The binder, an antibody Fv, covered a surface of the rRNA maturation factor from the Microgenomates group that is built from strands, flanking helices and short loops. The strands supply mostly hydrophobic side chains to this surface, and the helices supply most of its charged ones.

Target sequence: MINISSKYKNIIEKTVREHGIKGDYEINVFLATVSEIKDLHHKYMASQGYEDEYHDVLSFPLDREVGPDGITRLGDIVICDQEKDIESLAEHGCLHLLGIHHE

Starting design: VH: QVQLVQSGAEVKKPGASVKVSCKASGYTRTNDEVNWMRQAPGQGLEWMGWIDIGDGDTTYADKFQGRVTFTLDTSISTAYMELSRLRSDDTAVYYCARGRDNGLRRGYYWGQGTLVTVSS VL: DVVMTQSPLSLPVTLGQPASISCRSSQSLVRNPALTFLHWYLQKPGQSPQLLIYLVSSRASGVPDRFSGSGSGTDFTLKISRVEAEDVGVYYCMQSTHLPYTFGQGTKLEIK

Backbone model:
């Protein structure tokens, strides 16, 4: 099962199970520098005129389709490598991939 | 600052094995992978696979499956690549590389390379 | 495996002139609309490869702004607006969207 690095695996798996995903899933978690996150945010939001803001976590959801291999592909999470509470940000990013909108 | 230092050049005969080491210094993160690449003389780069530092999971390119083994000794911050049943076309410079922090599936820090020569 | 095809394979350039290198993948490299894992490396003579561009168009730290990357899907381009002597070497595109990760054949840039 392709999933996440071992450091964040437990909190992601707990969050996924608590919100009704059953079977195999794929979520990728990446760490990035402040400049890399700002660049990703600018690229992703460029067409929407979004202001230049720092974001400690970005979430990139997919359609939650179960593929022919039986894997539900939920999306990707990018977390700033300078943040102290990376596990909390991983959980928050995972909730966003699952469509939990109470930010 | 992260530095990757690889073991020295090796000369091997066909059928032997080689084990290349890759020692990291200045690194503090555990959510990274060590990628292994090779470059035959005068040719391009070829990805061989990776090993996850956090859990030791490995992924090998199909071409090397069954001949290559990646291992870790976390007590000395060292990764190893062992290639067995060597052939003359395994002559290459072997590189280890790590991302900045599992960062976006690319090698950011590269070792200096290890020349492995396989000759009869 | 995803085949990465670079063009040209040999690129002689007059100092101070622009250069352009093409990279085409046999499959789409789009994993997520925001994340296309296409990267560019420069291997200077006698050195290990060094990252230039990641995620199609983002410059790695310390890379001069005369380097730019663009493209989408299967077609990607690295441009150098004005070639300097230190730009000599072999340029590789690399994809990490699909396993196994694969490199292009390399483009050797030389000053003519």
């Amino acid at each position: 099962m392709i999933n996440i690095s071992s450091k964040y695996k437990n909190i992601i798996e707990k969050t996924v199970r608590e919100h009704g995903i059953k079977g195999d899933y794929e979520i990728n978690v990446f760490l990035a520098t402040v400049s890399e996150i700002k660049d990703l945010h600018h690229k992703y939001m460029a067409s929407q005129g979004y202001e230049d803001e720092y974001h400690d976590v970005l979430s990139f959801p997919l359609d939650r389709e179960v593929g022919p291999d039986g894997i539900t592909r939920l999306g990707d999470i990018v977390i700033c490598d300078q943040e102290k509470d990376i596990e909390s940000l991983a959980e928050h990013g995972c909730l966003h991939l699952l469509g939990i909108h109470h930010e | 600052q992260v530095q990757l230092v690889q073991s020295g050049a090796e000369v091997k005969k066909p059928g032997a094995s080689v084990k290349v080491s890759c020692k990291a210094s200045g690194y503090t993160r555990t959510n990274d992978e060590v990628n292994w690449m090779r470059q035959a003389p005068g040719q391009g780069l070829e990805w061989m696979g990776w090993i996850d530092i956090g859990d030791g999971d490995t992924t090998y390119a199909d071409k090397f499956q069954g001949r290559v083994t990646f291992t870790l000794d976390t007590s000395i911050s060292t990764a190893y690549m062992e290639l067995s049943r060597l052939r003359s076309d395994d002559t290459a410079v072997y590189y280890c590389a790590r991302g900045r922090d599992n960062g976006l599936r690319r090698g950011y820090y590269w070792g200096q390379g290890t020349l492995v020569t396989v000759s009869s | 495996d995803v085949v990465m095809t670079q063009s040209p394979l040999s690129l002689p350039v007059t100092l101070g002139q622009p250069a352009s290198i093409s990279c085409r993948s046999s499959q789409s490299l789009v994993r997520n609309p925001a994340l296309t894992f296409l990267h560019w490396y420069l291997q200077k003579p006698g050195q290990s490869p060094q990252l230039l561009i990641y995620l199609v168009s983002s410059r790695a730290s310390g890379v001069p702004d005369r380097f730019s990357g663009s493209g989408s899907g299967t077609d990607f381009t690295l441009k150098i607006s004005r070639v300097e002597a230190e730009d000599v070497g072999v340029y590789y595109c690399m994809q990490s969207t699909h396993l196994p990760y694969t490199f292009g054949q390399g483009t050797k840039l030389e000053i003519k």

All structures and effects on binding were computed with a model, and none was measured. Binder residues carry the prefix H: (heavy chain) or L: (light chain), and target residues carry none. Numbering is sequential along each chain and follows no antibody scheme. In each round, a script chose mutations to make in the reference, the best design up to that point, and the variant was compared with it.

## Round 1: H:Leu104Val

H:Leu104Val put a shorter, β-branched side chain into CDR-H3. The starting design could not be placed reliably on the target, so the partners of the leucine were unknown. The mutation was predicted to hurt binding and was dropped. The variant had no dependable pose either, leaving no contacts to explain the loss.

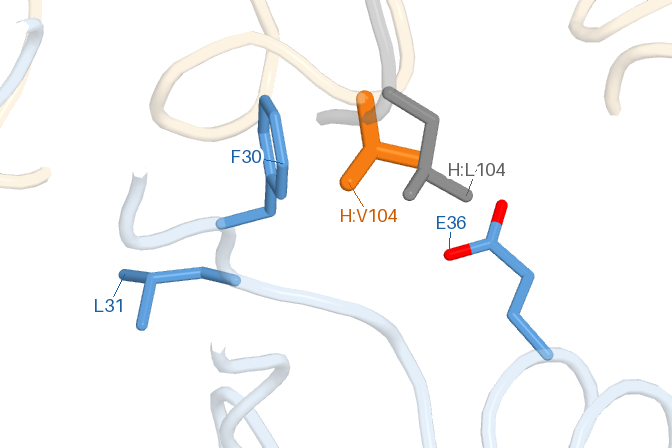
H:Leu104Val with target Phe30, Leu31 and Glu36, showing the old side chain in gray, the new one in orange and target residues in blue. Throughout, dashed lines are the polar contacts of just the one model drawn; the text counts only contacts that most of the models share.

## Round 2: H:Asn31Asp, H:Leu104Ile, L:Asn32Thr

The binder was altered by H:Asn31Asp in CDR-H1, H:Leu104Ile in CDR-H3 and L:Asn32Thr in CDR-L1, all at positions with undefined contacts. Its modelled grip on the target loosened, and the starting design remained the reference. The variant's placement was also uncertain, and the effect of the added negative charge could not be separated from that of the two β-branched side chains.

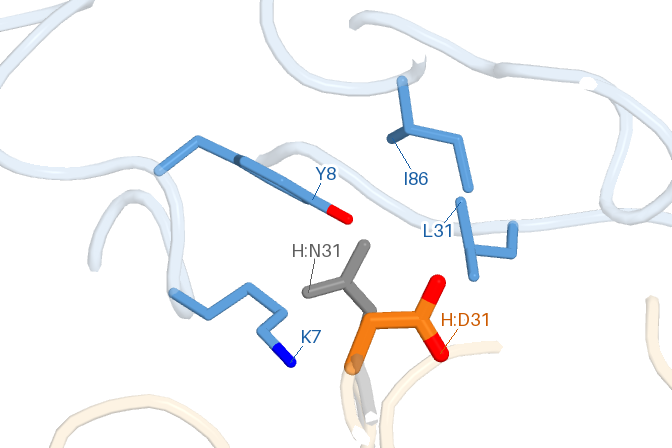
H:Asn31Asp with target Lys7, Tyr8, Leu31 and Ile86, with the old binder superposed on the new pose.

## Round 3: L:Asn32Phe

L:Asn32Phe exchanged a small CDR-L1 amide, whose partners were unresolved, for an aromatic ring. Predicted affinity decreased relative to the reference, and the mutation was not kept. No trustworthy pose emerged, so added bulk and lost hydrogen bonding were only possible causes.

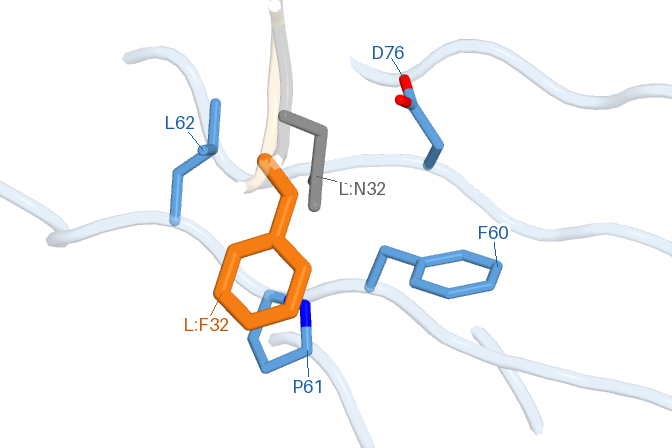
L:Asn32Phe with target Phe60, Pro61, Leu62 and Asp76.

## Round 4: H:Leu104Ile

H:Leu104Ile was next made alone, moving the branch point of this CDR-H3 side chain without changing its size. The leucine's contacts were still unknown. In the model, the variant behaved as a probably compromised binder and was set aside. It gave no reliable contacts, but together with round 1 it tentatively suggested that β-branching suited this position poorly.

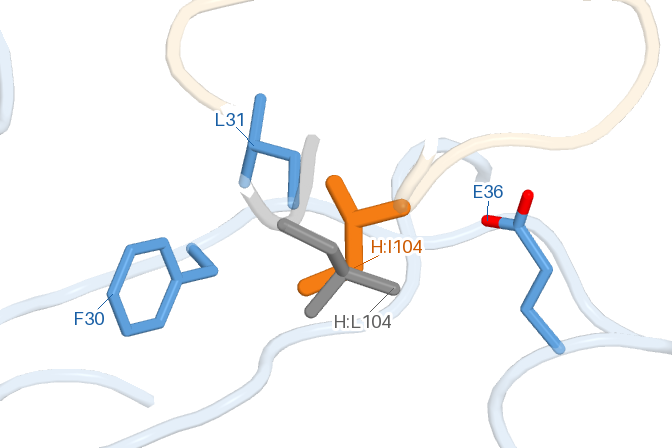
H:Leu104Ile with target Phe30, Leu31 and Glu36.

## Round 5: L:Ala34Leu, L:Tyr54Lys, L:Leu99Tyr

L:Ala34Leu enlarged a CDR-L1 side chain, L:Tyr54Lys replaced a framework aromatic with a positive charge, and L:Leu99Tyr added a ring to CDR-L3. None of the original residues had assignable contacts. In this variant, predicted recognition of the target was poorer, and the reference stood. The binding mode stayed unresolved, and no single mutation could be blamed.

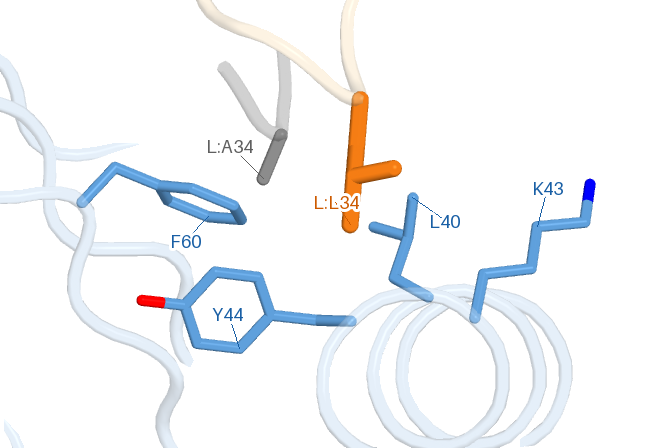
L:Ala34Leu with target Leu40, Lys43, Tyr44 and Phe60.

## Round 6: L:Asn32Ser

L:Asn32Ser shortened the CDR-L1 asparagine, still without known partners, while keeping the position polar. The variant was computed to bind less strongly than the reference and was discarded. Although its pose was uncertain, losses with both serine and phenylalanine hinted that neither polarity nor bulk alone could stand in for the amide.

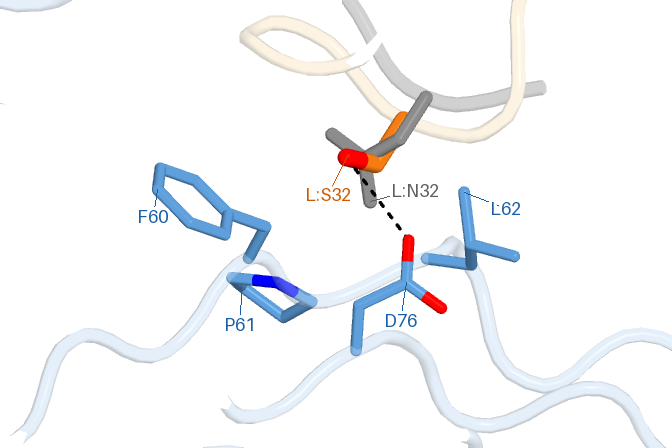
L:Asn32Ser with target Phe60, Pro61, Leu62 and Asp76.

## Round 7: H:Asn31Val

H:Asn31Val replaced a polar CDR-H1 residue of undetermined contacts with a hydrophobic one of similar size. The mutation seemed neutral for predicted binding, and the reference was unchanged. Because neither design had a settled position on the target, the tie said little about the surroundings of this residue.

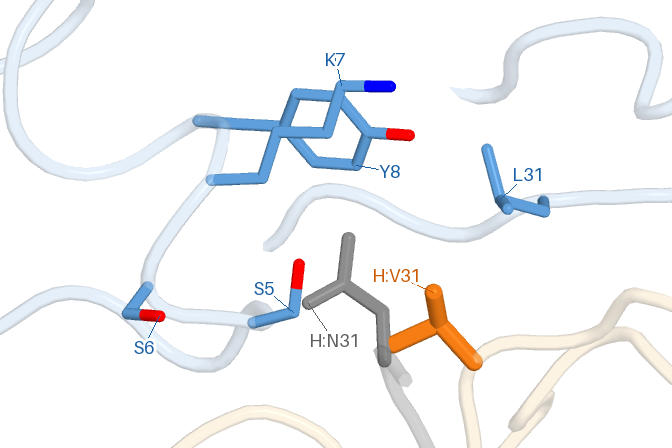
H:Asn31Val with target Ser5, Ser6, Lys7, Tyr8 and Leu31.

## Round 8: H:Gly54Ala, H:Arg106His, L:Leu35Ile

The binder received H:Gly54Ala in CDR-H2, H:Arg106His in CDR-H3 and L:Leu35Ile in CDR-L1. What the original residues touched could not be established. Its predicted hold on the target weakened, and none of the mutations was carried forward. Reduced backbone freedom, loss of positive charge or altered branching could each have contributed, and there was no credible pose to distinguish them.

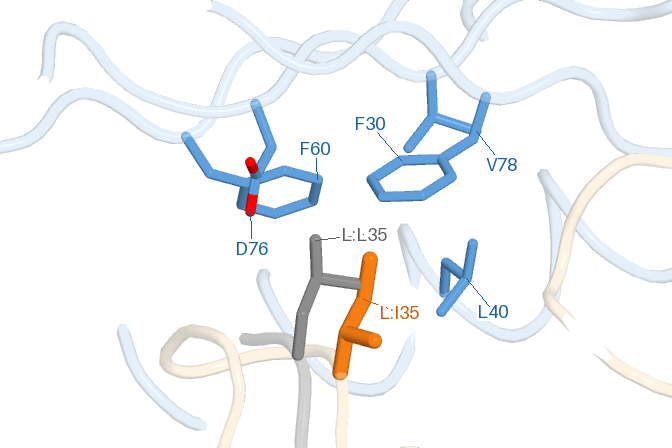
L:Leu35Ile with target Phe30, Leu40, Phe60, Asp76 and Val78.

## Round 9: H:Asp55Glu, H:Arg105Gly, L:Arg31Tyr

H:Asp55Glu lengthened an acidic side chain in CDR-H2, while H:Arg105Gly and L:Arg31Tyr removed arginines from CDR-H3 and CDR-L1. Their contacts in the reference were undefined. Computed affinity decreased, and the variant was dropped. It too lacked a reliable pose. Losing two positive charges might be costly against a target rich in acidic residues, but neither loss was tested alone.

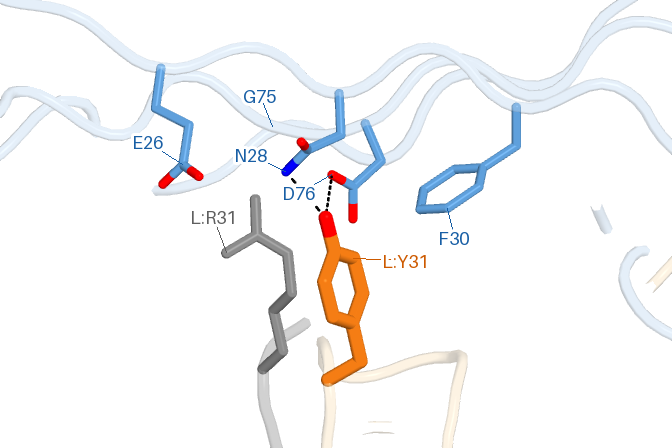
L:Arg31Tyr with target Glu26, Asn28, Phe30, Gly75 and Asp76.

## Round 10: H:Thr30Ser, H:Asn31Asp, L:Ser58Arg

H:Thr30Ser and H:Asn31Asp changed adjacent residues of CDR-H1, and L:Ser58Arg put a long, positively charged side chain into CDR-L2. The original residues had no established partners. The variant behaved in the model as a greatly improved binder and became the reference, with all three mutations carried forward.

The Fv now had a well-defined pose. L:Arg58 formed a salt bridge with target Asp39, hydrogen-bonded to Ser35 and packed against Glu36, whereas H:Ser30 and H:Asp31 made no persistent contact with the target. An arginine plausibly complemented this acidic helix. The mutations were made together, however, so the gain could not be assigned to any one, and indirect effects through CDR-H1 remained possible.

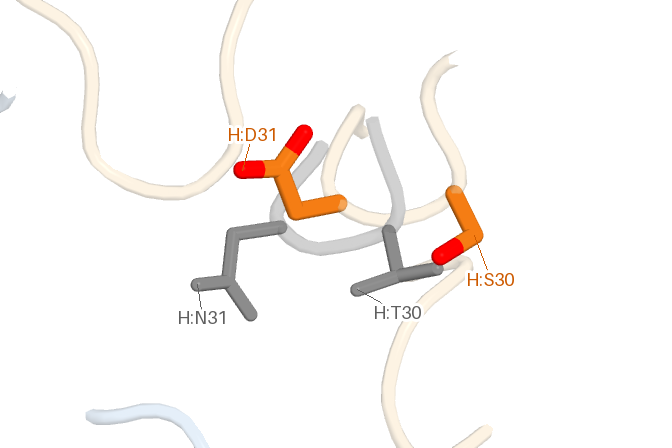
H:Asn31Asp and H:Thr30Ser, with the old binder superposed on the new pose and no target residue near enough to be drawn.

## Round 11: L:Asn32Asp

L:Asn32Asp placed a negative charge where the CDR-L1 asparagine of the new reference rested against target Phe60 and hydrogen-bonded to Asp76. The mutation was predicted to hurt binding severely and was rejected. The variant could no longer be positioned with confidence. Aspartate has nearly the shape of asparagine but lacks its side-chain hydrogen-bond donor, so it probably replaced the bond to Asp76 with repulsion between carboxylates.

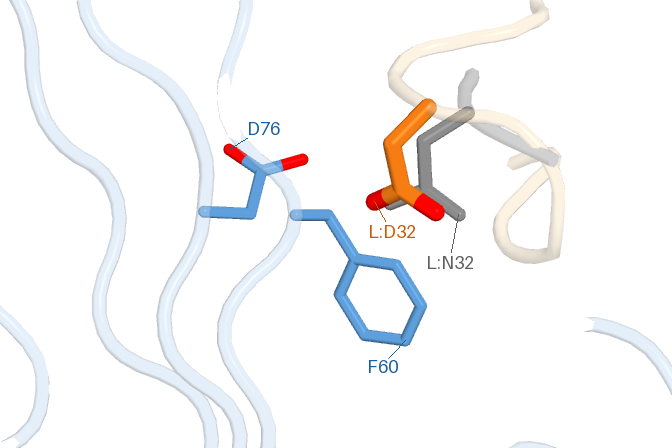
L:Asn32Asp with target Phe60 and Asp76.

## Round 12: H:Asn102Ser, L:Tyr54Asn, L:Arg58Asn

H:Asn102Ser in CDR-H3, L:Tyr54Asn in the framework and L:Arg58Asn in CDR-L2 each shortened an interface side chain. H:Asn102 had hydrogen-bonded to the backbone of target Val29 and shared a main-chain hydrogen bond with Leu31. L:Tyr54 had packed against and hydrogen-bonded to Glu36, and L:Arg58 had engaged Ser35, Glu36 and Asp39. The variant was predicted to bind less strongly than the reference and was not retained.

The pose shifted, and neither new asparagine kept a steady contact with the target. H:Ser102 lay against Ala32 and hydrogen-bonded to Glu36, H:Gly103 now made a main-chain bond with Leu31, and H:Asp31 also touched Leu31. In CDR-L1, L:Pro33 lost its packing with Phe60, as did L:Leu35 with Phe30. The new contacts apparently did not make up for those lost at the helix and the aromatic residues, although the share of each mutation was unknown.

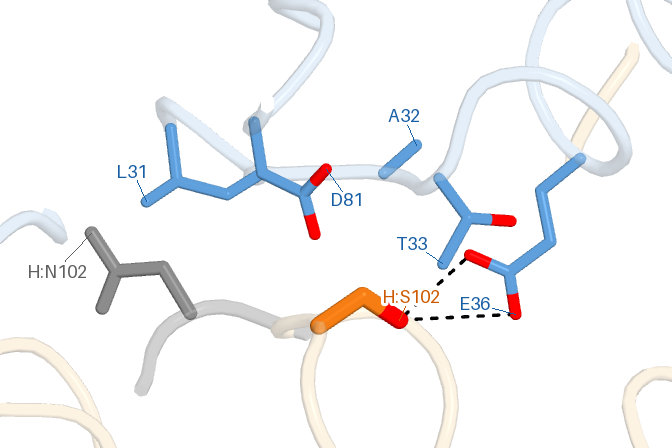
H:Asn102Ser with target Leu31, Ala32, Thr33, Glu36 and Asp81, with the old binder superposed on the new pose.

## Round 13: L:Asn32Ile

L:Asn32Ile substituted a hydrophobic side chain for the CDR-L1 amide that contacted target Phe60 and Asp76. Modelled binding suffered greatly, and the reference was kept. The variant had no dependable pose. Isoleucine adds no charge but cannot hydrogen-bond to Asp76 through its side chain. Taken with the phenylalanine, serine and aspartate variants, this suggested that the position needed a hydrogen-bond donor with the reach of asparagine.

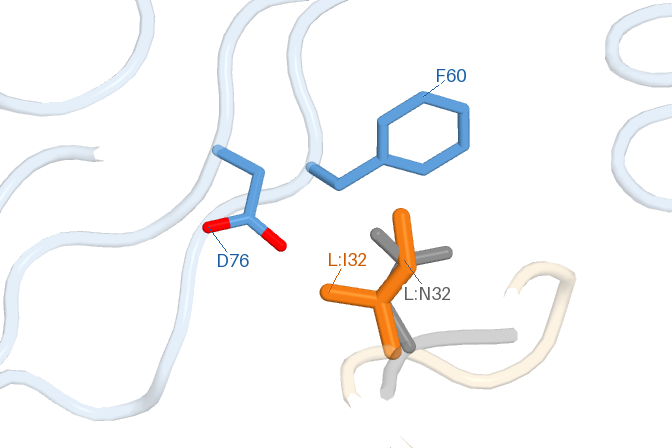
L:Asn32Ile with target Phe60 and Asp76.

## Round 14: L:Leu35Val

The binder was altered by L:Leu35Val, at a CDR-L1 leucine that packed against target Phe30 and Leu40. Its predicted grip loosened sharply, and the leucine was retained. The variant's placement became uncertain. Valine is shorter and branches nearer the backbone, so it probably could not fill the space against both hydrophobic partners.

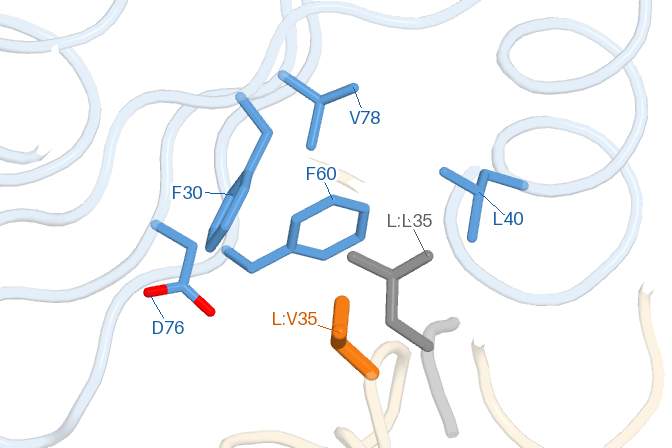
L:Leu35Val with target Phe30, Leu40, Phe60, Asp76 and Val78.

## Round 15: H:Asp101Val

H:Asp101Val replaced a CDR-H3 aspartate that only grazed target Leu31. Predicted affinity increased greatly, and the variant became the reference.

H:Val101 packed against target Ile4 and Ser5. Contacts also appeared in CDR-H1, where H:Arg29 hydrogen-bonded to the backbone of Asp81 and lay against Glu83, and H:Ser30 hydrogen-bonded to Lys7. A carboxylate without a partner is costly to remove from water. Valine probably relieved that cost and added nonpolar packing, which may have let the neighboring loop settle onto the target.

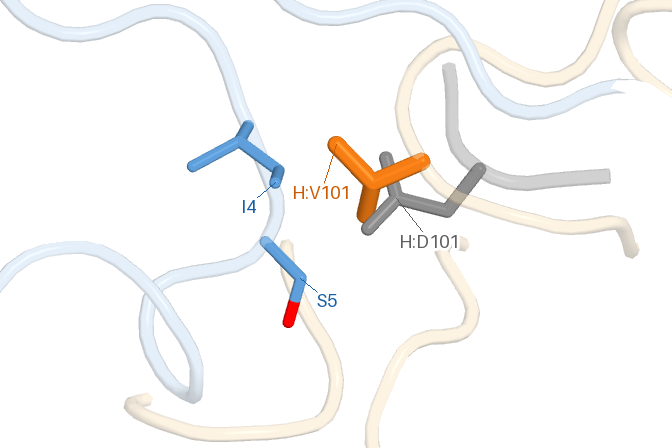
H:Asp101Val with target Ile4 and Ser5.

## Final design and preferences of the target

The round 15 variant was the best of the series and was predicted to bind far better than the starting design. It carried H:Thr30Ser, H:Asn31Asp, H:Asp101Val and L:Ser58Arg, and its interface was modelled with confidence.

Final design: VH: QVQLVQSGAEVKKPGASVKVSCKASGYTRSDDEVNWMRQAPGQGLEWMGWIDIGDGDTTYADKFQGRVTFTLDTSISTAYMELSRLRSDDTAVYYCARGRVNGLRRGYYWGQGTLVTVSS VL: DVVMTQSPLSLPVTLGQPASISCRSSQSLVRNPALTFLHWYLQKPGQSPQLLIYLVSRRASGVPDRFSGSGSGTDFTLKISRVEAEDVGVYYCMQSTHLPYTFGQGTKLEIK

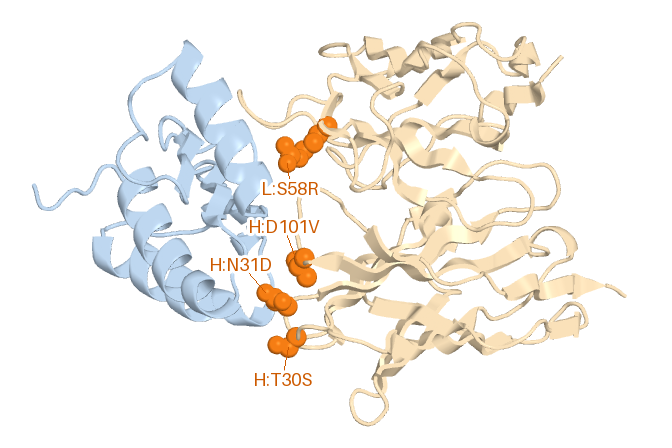
The whole final complex, with the target in pale blue, the binder in pale orange and side chains that differ from the starting design as orange spheres.

In CDR-H3, the predictions favored backbone pairing flanked by hydrophobic side chains. H:Asn102 and H:Leu104 both made main-chain hydrogen bonds with target Leu31 and packed against Phe30, and the asparagine also bonded to the backbone of Asn3 and Val29. Beside them, the small nonpolar H:Val101 was much preferred to aspartate. Polar contacts extended the heavy-chain footprint, including H:Tyr27 with Glu83, H:Ser30 with Lys7, H:Asp31 with Tyr8 and H:Asp52 with Ser6, though their individual worth was not established.

In CDR-L1, the predictions favored the full length of L:Leu35 against Phe30 and Leu40, and the neutral amide of L:Asn32 at Phe60 and Asp76. The target's acidic residues were also met by arginines and a tyrosine. L:Arg31 paired with Asp76, H:Arg105 and L:Tyr54 with Glu36, and L:Arg58 with Asp39. These four positions were changed only alongside others, so the support for each was indirect.

The predictions argued against a carboxylate at H:101 or L:32, against every other tested replacement of L:Asn32, and against valine in place of L:Leu35 or H:Leu104, with isoleucine probably also unfavorable at the latter. Overall, they favored leucines that reached the hydrophobic surface around Phe30, a compact nonpolar residue beside Ile4, and hydrogen-bond donors or positive charges facing Glu36, Asp39 and Asp76.